Target, a DUF3848 domain-containing protein from Roseburia inulinivorans: MVELYEKIKDCCELELTRRDHQLVKNVKQLIPDIMEFTNMILEPSNFDCDTDMYDTLKAHHMGIIQDLMDGMDNQDEVLVMDSLYGGLLEFISLFLEESE

Starting binder, a 125-residue nanobody, numbered sequentially like the target: QVQLQESGGGLVQAGGSLRLSCAASGGTFRLKLMGWFRQAPGKEREFVAASILGFDSTYYADSVRGRFTISRDNAKNTVYLEMNSLKPEDTAVYYCAAARRIRLTGLLPSAFDFWGQGTQVTVSS

The predicted pose of the binder on its target:
């Protein structure tokens, strides 16, 4: 999870710095890693816990993924950035401890 | 060290209402999960309600769903429990709990890193 978090963060920050409109191209390289994380979240055996919390976390994640895929399909860089930088990074951070 | 301080407990008649507060202090990191547990005399500590940071998602034990409302003020690192339609069965010590990250164990006590000292809620017949 930490490695994926850092890859996504670096990709988004590169776009903010360069502003060269290559975001969709660059994000395409991350899609396999994002789908691997998605498959992990969708696998119920990874959550030996309360089904209500699991269902809610799954729904949040799938909403973010839907927005990301819509942005990718439409070449909508604003939606792609919002989905990754605001959405997916915050979602992954739920499972990570923050540094002091 | 994160410290959790509960307030708002007391004695109330059945059908009444109370509002509990829990303020977190002493940490430099976000608390990803905050919630409430309760323990009646002679019983195990049980889950009541919880809230996840950054998502408007709340979770309730079946015994309190529709009567209790959890809310969170992230700027104050404070969680609230609004308790309505109180019953004698709600009599317990209520504990605030918090976690640094979401765990696969879900909403069991083992999923929480920090605990308050508890506040007594007594509901008279």

The site combines a largely hydrophobic helical surface (target M53, L57, L94, F95) with a loop at F47 and D48 and an acidic tail (E97, E98, E100). The binder's CDR1 meets the tail, CDR2 lies against the helices, and CDR3 reaches from tail to loop. Nothing here is measured: structures and binding effects all come from a model. The starting design is the current lead.

Swap in F55L+I102E and the binder ends up far weaker in prediction. In the lead, F55 in CDR2 rests against target H60, F91 and L94, while I102 in CDR3 covers target L94 and F95. The candidate has no reliable pose. Burying a carboxylate at 102 is plausibly costly, but the mutations are not separated.

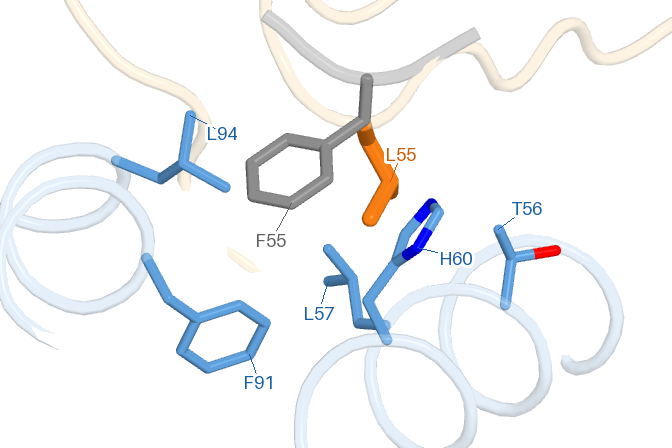
F55L laid onto the lead's pose near target H60, F91 and L94, with the old side chain gray, the new one orange and target residues blue. In every panel, a dashed line is a polar contact in that particular model; a bond that most other predictions lack is treated as absent in the text.

Entry for T28H+F55L+I102N+L107Y: predicted binding deteriorates sharply. Besides changing 55 and making 102 polar, this alters T28 in CDR1, which hydrogen-bonds to target E100, and L107 in CDR3, which leans on target M53. The model cannot place the candidate with confidence. Lost hydrophobic contact at 102 is one possible cause.

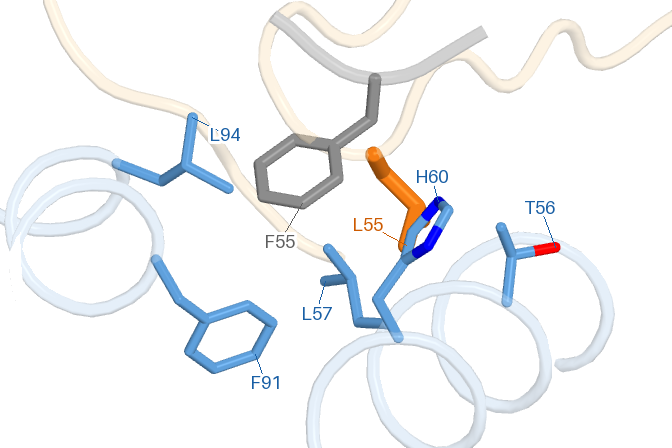
F55L overlaid on the lead's pose, beside target H60, F91 and L94.

The T28M+K32I+S57Q+R101V candidate is predicted to bind less tightly than the current lead. All the replaced residues make polar contacts: T28 with target E100, K32 with the backbone of target S93 and L96, S57 with target H60, and R101 with target E97. Isoleucine cannot donate lysine's side-chain hydrogen bonds, which may matter, but the pose is too uncertain to tell.

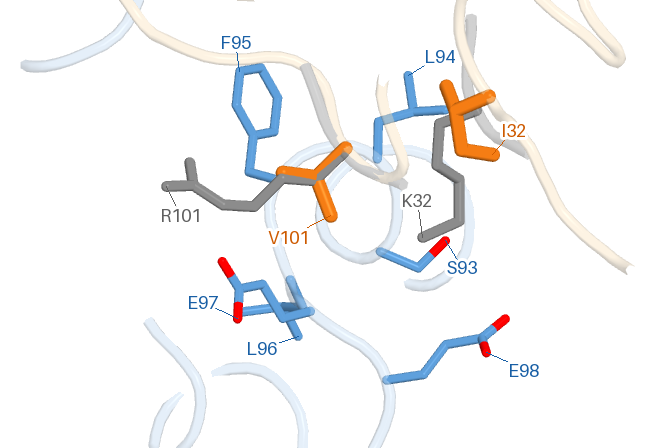
R101V and K32I beside target S93 through E98.

What K32E+L104R does is greatly reduce predicted binding. Glutamate at 32 puts negative charge where lysine meets backbone carbonyls next to target E98. Arginine replaces a CDR3 leucine lying against target N46 and F47. No dependable pose emerges; repulsion from the acidic tail is a reasonable guess.

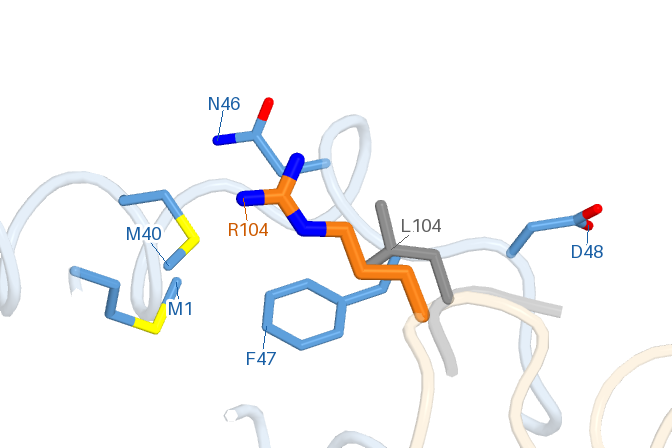
L104R near target N46, F47 and D48.

With G54L swapped in, the binder is expected to bind about like the current lead. Glycine at this CDR2 position has no steady contact, whereas leucine reaches target E90 and L94. Binder D113 also comes close to the like-charged target E97, possibly offsetting the gain. The lead stays.

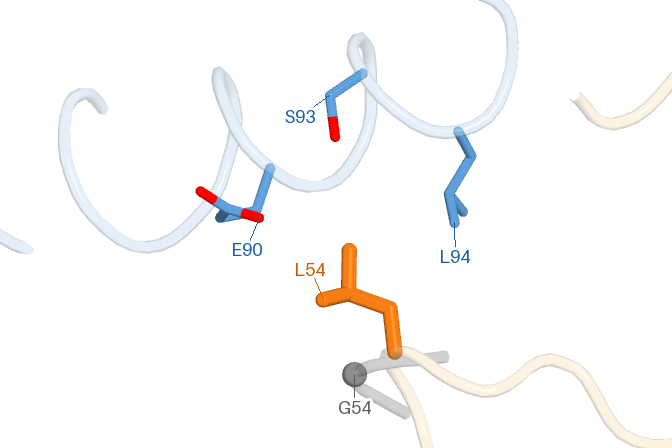
G54L beside target E90, S93 and L94.

For S57N, predicted binding is essentially unchanged. Serine's hydrogen bond to target H60 gives way to asparagine resting on target T56, and binder F55 loses contact with target F91. Neither lost contact seems essential, and the mutation is not kept.

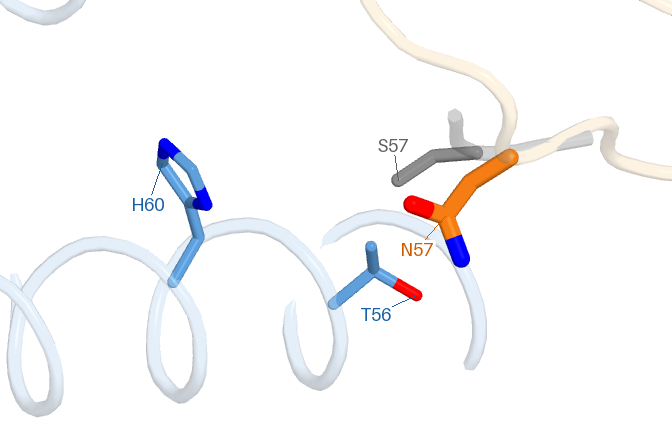
S57N next to target T56 and H60.

The F55N+S57D+R101A+L104P complex is modelled as tighter than the current lead. N55 only grazes target H60, giving up phenylalanine's hydrophobic contacts, while D57 keeps the hydrogen bond to that histidine. A101 still sits against target F95 and L96 but loses the salt bridge to E97. Binder R103 now pairs with E97, with binder D113 also nearby. P104 forms backbone hydrogen bonds with target D48 and C49, perhaps because proline stiffens CDR3 in a suitable shape. Credit cannot be divided, and the whole set becomes the lead.

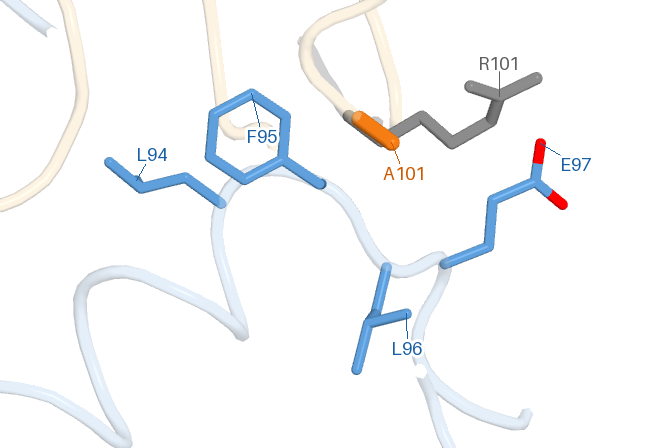
R101A beside target L94, F95, L96 and E97.

G54L+G106L boosts predicted binding. L54 settles against target H60 and L94. In CDR3, G106 only brushes target C49 and M53, whereas leucine nestles among F47, M53 and Y54, a good match for its nonpolar side chain. Since G54L alone was neutral, L106 is the likelier contributor, though that comparison used a different background. Both mutations carry forward.

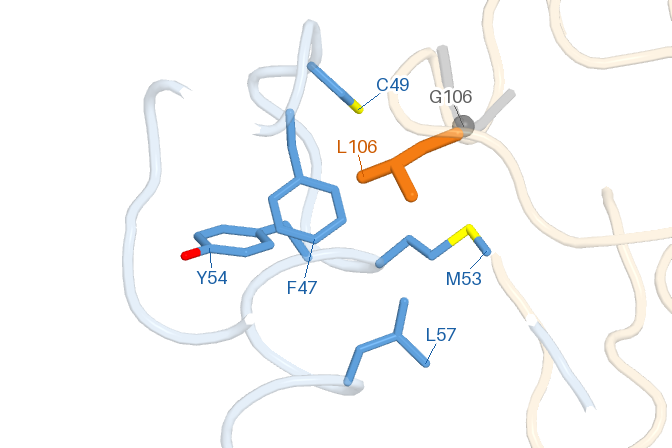
G106L among target F47, C49, M53, Y54 and L57.

Swap in T105V and the computed result is a much weaker binder. Both threonine and valine at this CDR3 position make only glancing contact with target D48, so the contacts do not explain the drop. The residues are similar in shape, and the missing hydroxyl might matter for solvation or loop conformation.

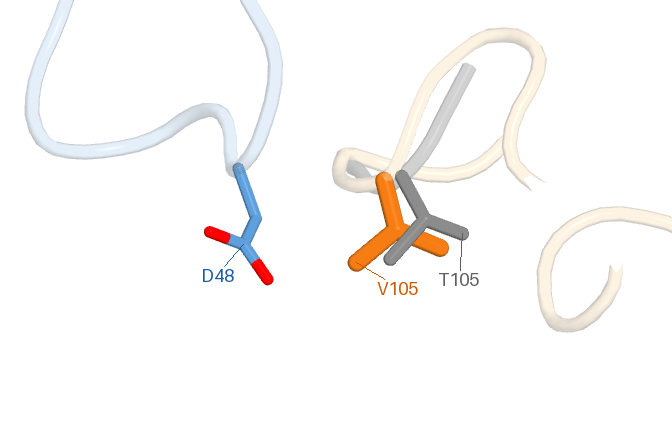
T105V near target D48.

Entry for D56G: predicted binding improves. Neither residue at this CDR2 position touches the target steadily, and the changes appear elsewhere. Binder T28 and R30 gain backbone hydrogen bonds with target E100 and E98, and binder I52 gains contact with target M53. Binder F29 pulls away from the tail, and R30 loses its salt bridge to target E90. Glycine may relax the loop or help by removing negative charge near an acidic target. This is the new lead.

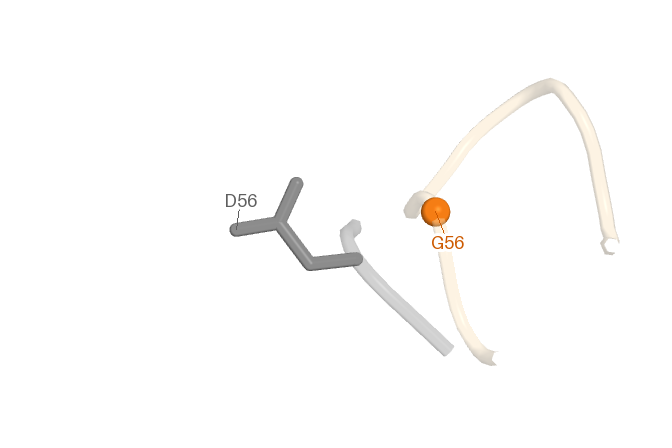
D56G, with no target residue close enough to be drawn.

The L106F complex is predicted to be far less tight than the current lead. Phenylalanine keeps leucine's contacts with target F47, M53 and Y54 and adds L57, while binder L54 picks up target E90. These gains do not account for the loss. The rigid ring may simply fit this space less well than leucine.

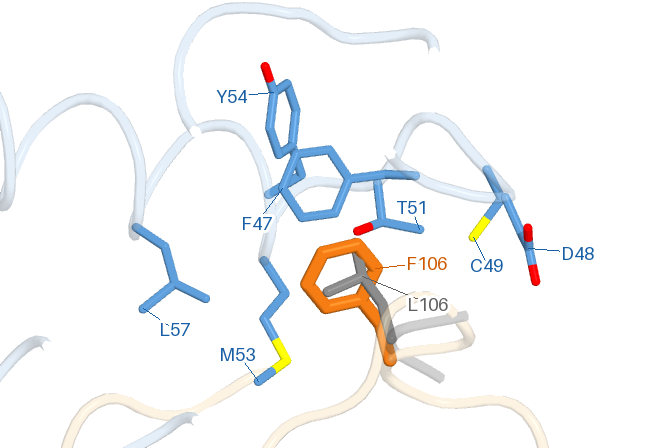
L106F among target F47, M53, Y54 and L57.

What N55F+D57S+P104L+L106G does is cut predicted binding steeply. All are returns to starting residues. F55 regains target H60, F91 and L94, but S57 lacks the hydrogen bond to H60, and G106 vacates the hydrophobic patch. L104 keeps the backbone bond to target D48, so that bond does not require proline. Binder R30 trades its backbone bond to target E98 for contacts with E90 and S93, and binder L33 and I102 lose target M53 and L57, respectively. Thinner coverage of the helix around M53 may be the main cost.

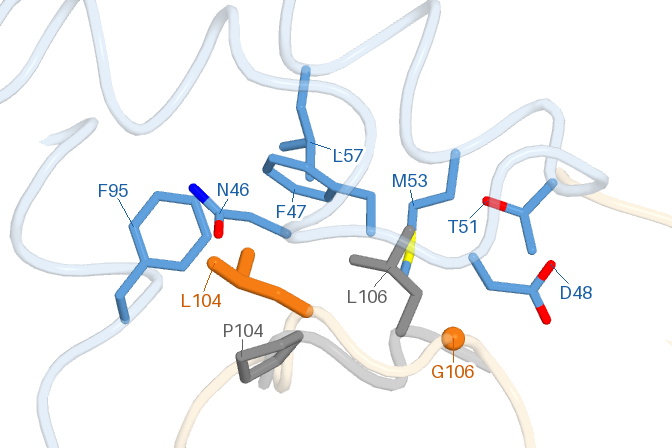
P104L and L106G near target N46, F47, D48 and M53.

Substitute L107V and the binder comes out weaker in the model. Leucine lies firmly against target M53, while the shorter valine only skims D50 and M53. The backbone bonds from binder T28 and R30 to the tail also disappear, suggesting that leucine's reach helps seat the whole binder.

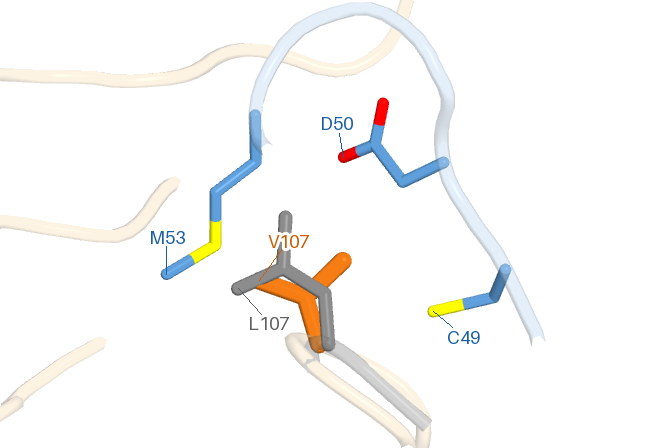
L107V beside target C49, D50 and M53.

For L54I+N55Y+D57S+L106G, predicted binding deteriorates. I54 touches target E90 as well as L94, and Y55 covers target H60, F91 and L94. However, S57 loses the H60 hydrogen bond and G106 leaves target F47 and Y54. CDR1 gains contacts with target S93, L94 and E98 but loses its backbone pairing with the tail. Again, an aromatic at 55 apparently fails to offset the accompanying losses.

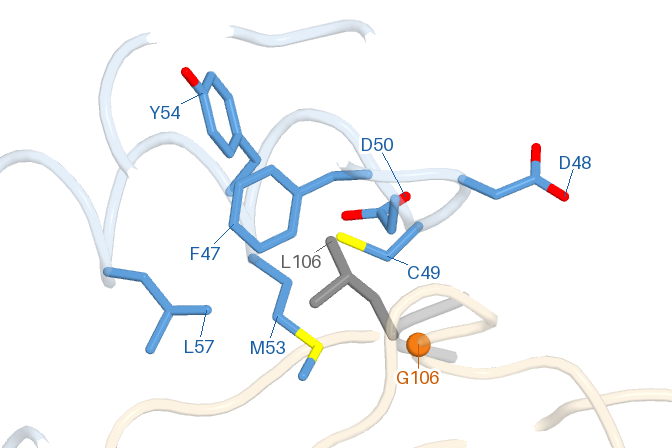
L106G near target F47, C49, M53 and Y54.

The R100E+P104V candidate is expected to bind far less tightly than the current lead. R100 in CDR3 forms a salt bridge with target E97, and P104 rests on target F47 while bonding to the D48 backbone. The new pose is unreliable. Turning an ion pair into a repulsion is a likely problem, though valine may contribute.

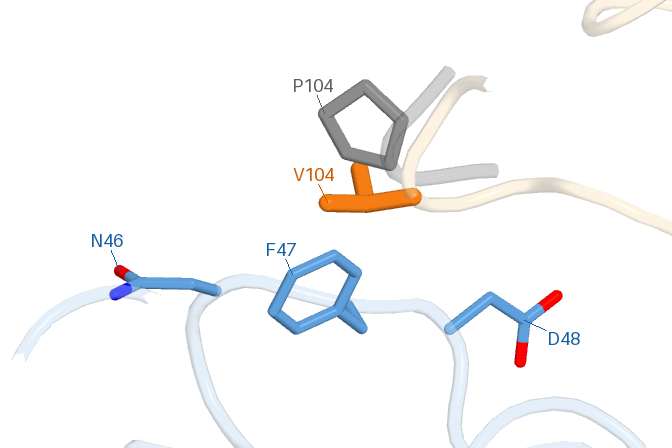
P104V laid onto the lead's pose, beside target N46, F47 and D48.

F29I+I52F+R100K+P104R reduces predicted binding by a large margin. I29, like the phenylalanine before it, hardly meets the tail. F52 extends beyond target M53 to L57 and L94, while binder I102 loses L57. K100 preserves the salt bridge to target E97, and R104 keeps target F47 and the D48 backbone bond while adding N46. With so much retained, the cause is unclear; F52 may crowd I102.

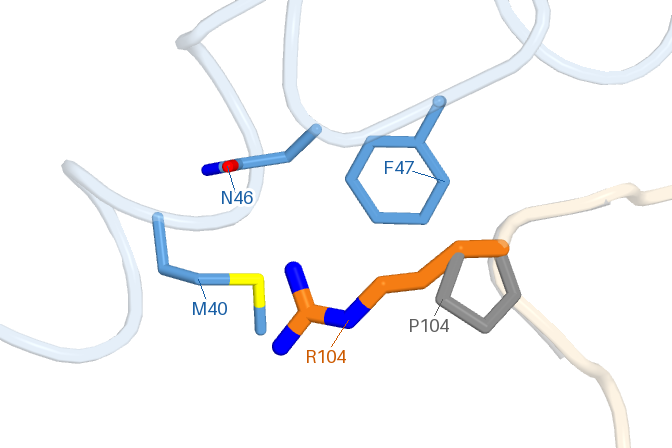
P104R beside target M40, N46 and F47.

Swap in A101W and predicted binding ends up far weaker. Tryptophan keeps alanine's contacts with target F95 and L96 and adds E97. Binder F29 and K32 gain contacts with target E100 and L94, but T28 and R30 lose their backbone bonds to the tail, and the salt bridge from R30 to target E98 breaks. The bulky ring probably disturbs the tail's fit against CDR1.

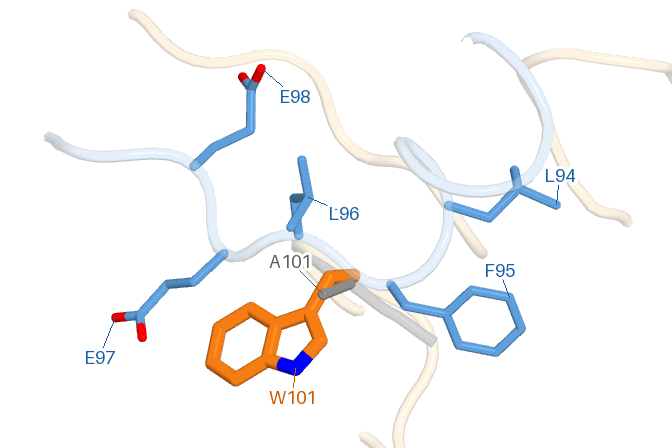
A101W beside target F95, L96, E97 and E98.

Entry for R30H+I102E: predicted binding falls sharply. R30 holds target E98 through its backbone and a salt bridge, which a shorter, mostly neutral histidine is unlikely to match. I102 sits among target M53, L57, L94 and F95, poor surroundings for glutamate. No trustworthy pose results, and either mutation could be responsible.

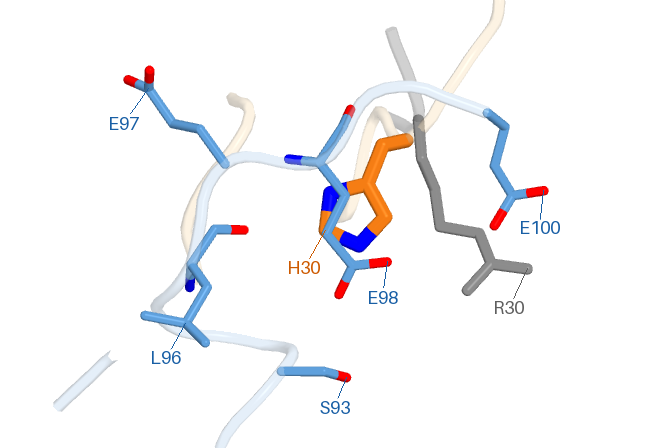
R30H overlaid on the lead's pose, near target E97, E98 and E100.

The best design overall carries G54L+F55N+D56G+S57D+R101A+L104P+G106L. It has a confidently modelled interface and is predicted to bind far better than the start.

Final sequence: QVQLQESGGGLVQAGGSLRLSCAASGGTFRLKLMGWFRQAPGKEREFVAASILLNGDTYYADSVRGRFTISRDNAKNTVYLEMNSLKPEDTAVYYCAAARAIRPTLLLPSAFDFWGQGTQVTVSS

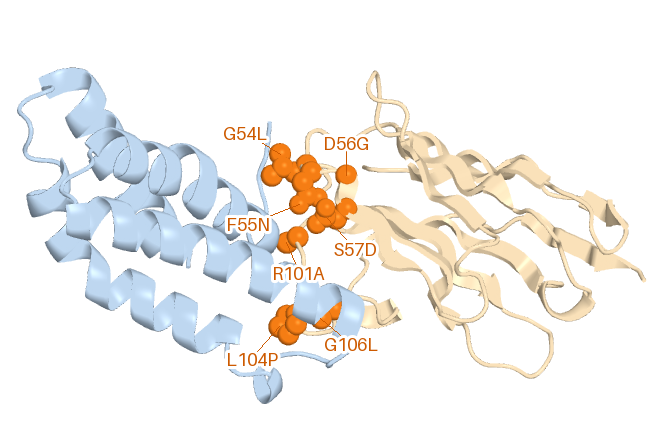
The whole final complex, with the target pale blue, the binder pale orange and side chains that differ from the start as orange spheres.

For this target, the predictions favor aliphatic side chains on the hydrophobic surface and positive charge along the acidic tail. Binder I102 sits centrally among target M53, L57, L94 and F95, with L106 covering target F47, M53 and Y54 and L107 leaning on M53. Binder R30, K32, R100 and R103 pair with target E97 and E98, supported by backbone bonds from CDR1. At the edges, the favored combination has binder P104 against the target F47 loop, D57 bonded to target H60, R65 paired with target D52, and glycine at binder position 56.

The clearest substitutions to avoid, each tested alone, are tryptophan at 101, phenylalanine at 106, and valine at 105 or 107. Polar residues at 102 and acids at 32 or 100 also look unfavorable, although they appear only alongside other mutations. Extra contacts alone do not improve predicted binding; side chains that fit their space and leave the tail paired with CDR1 tend to fare better.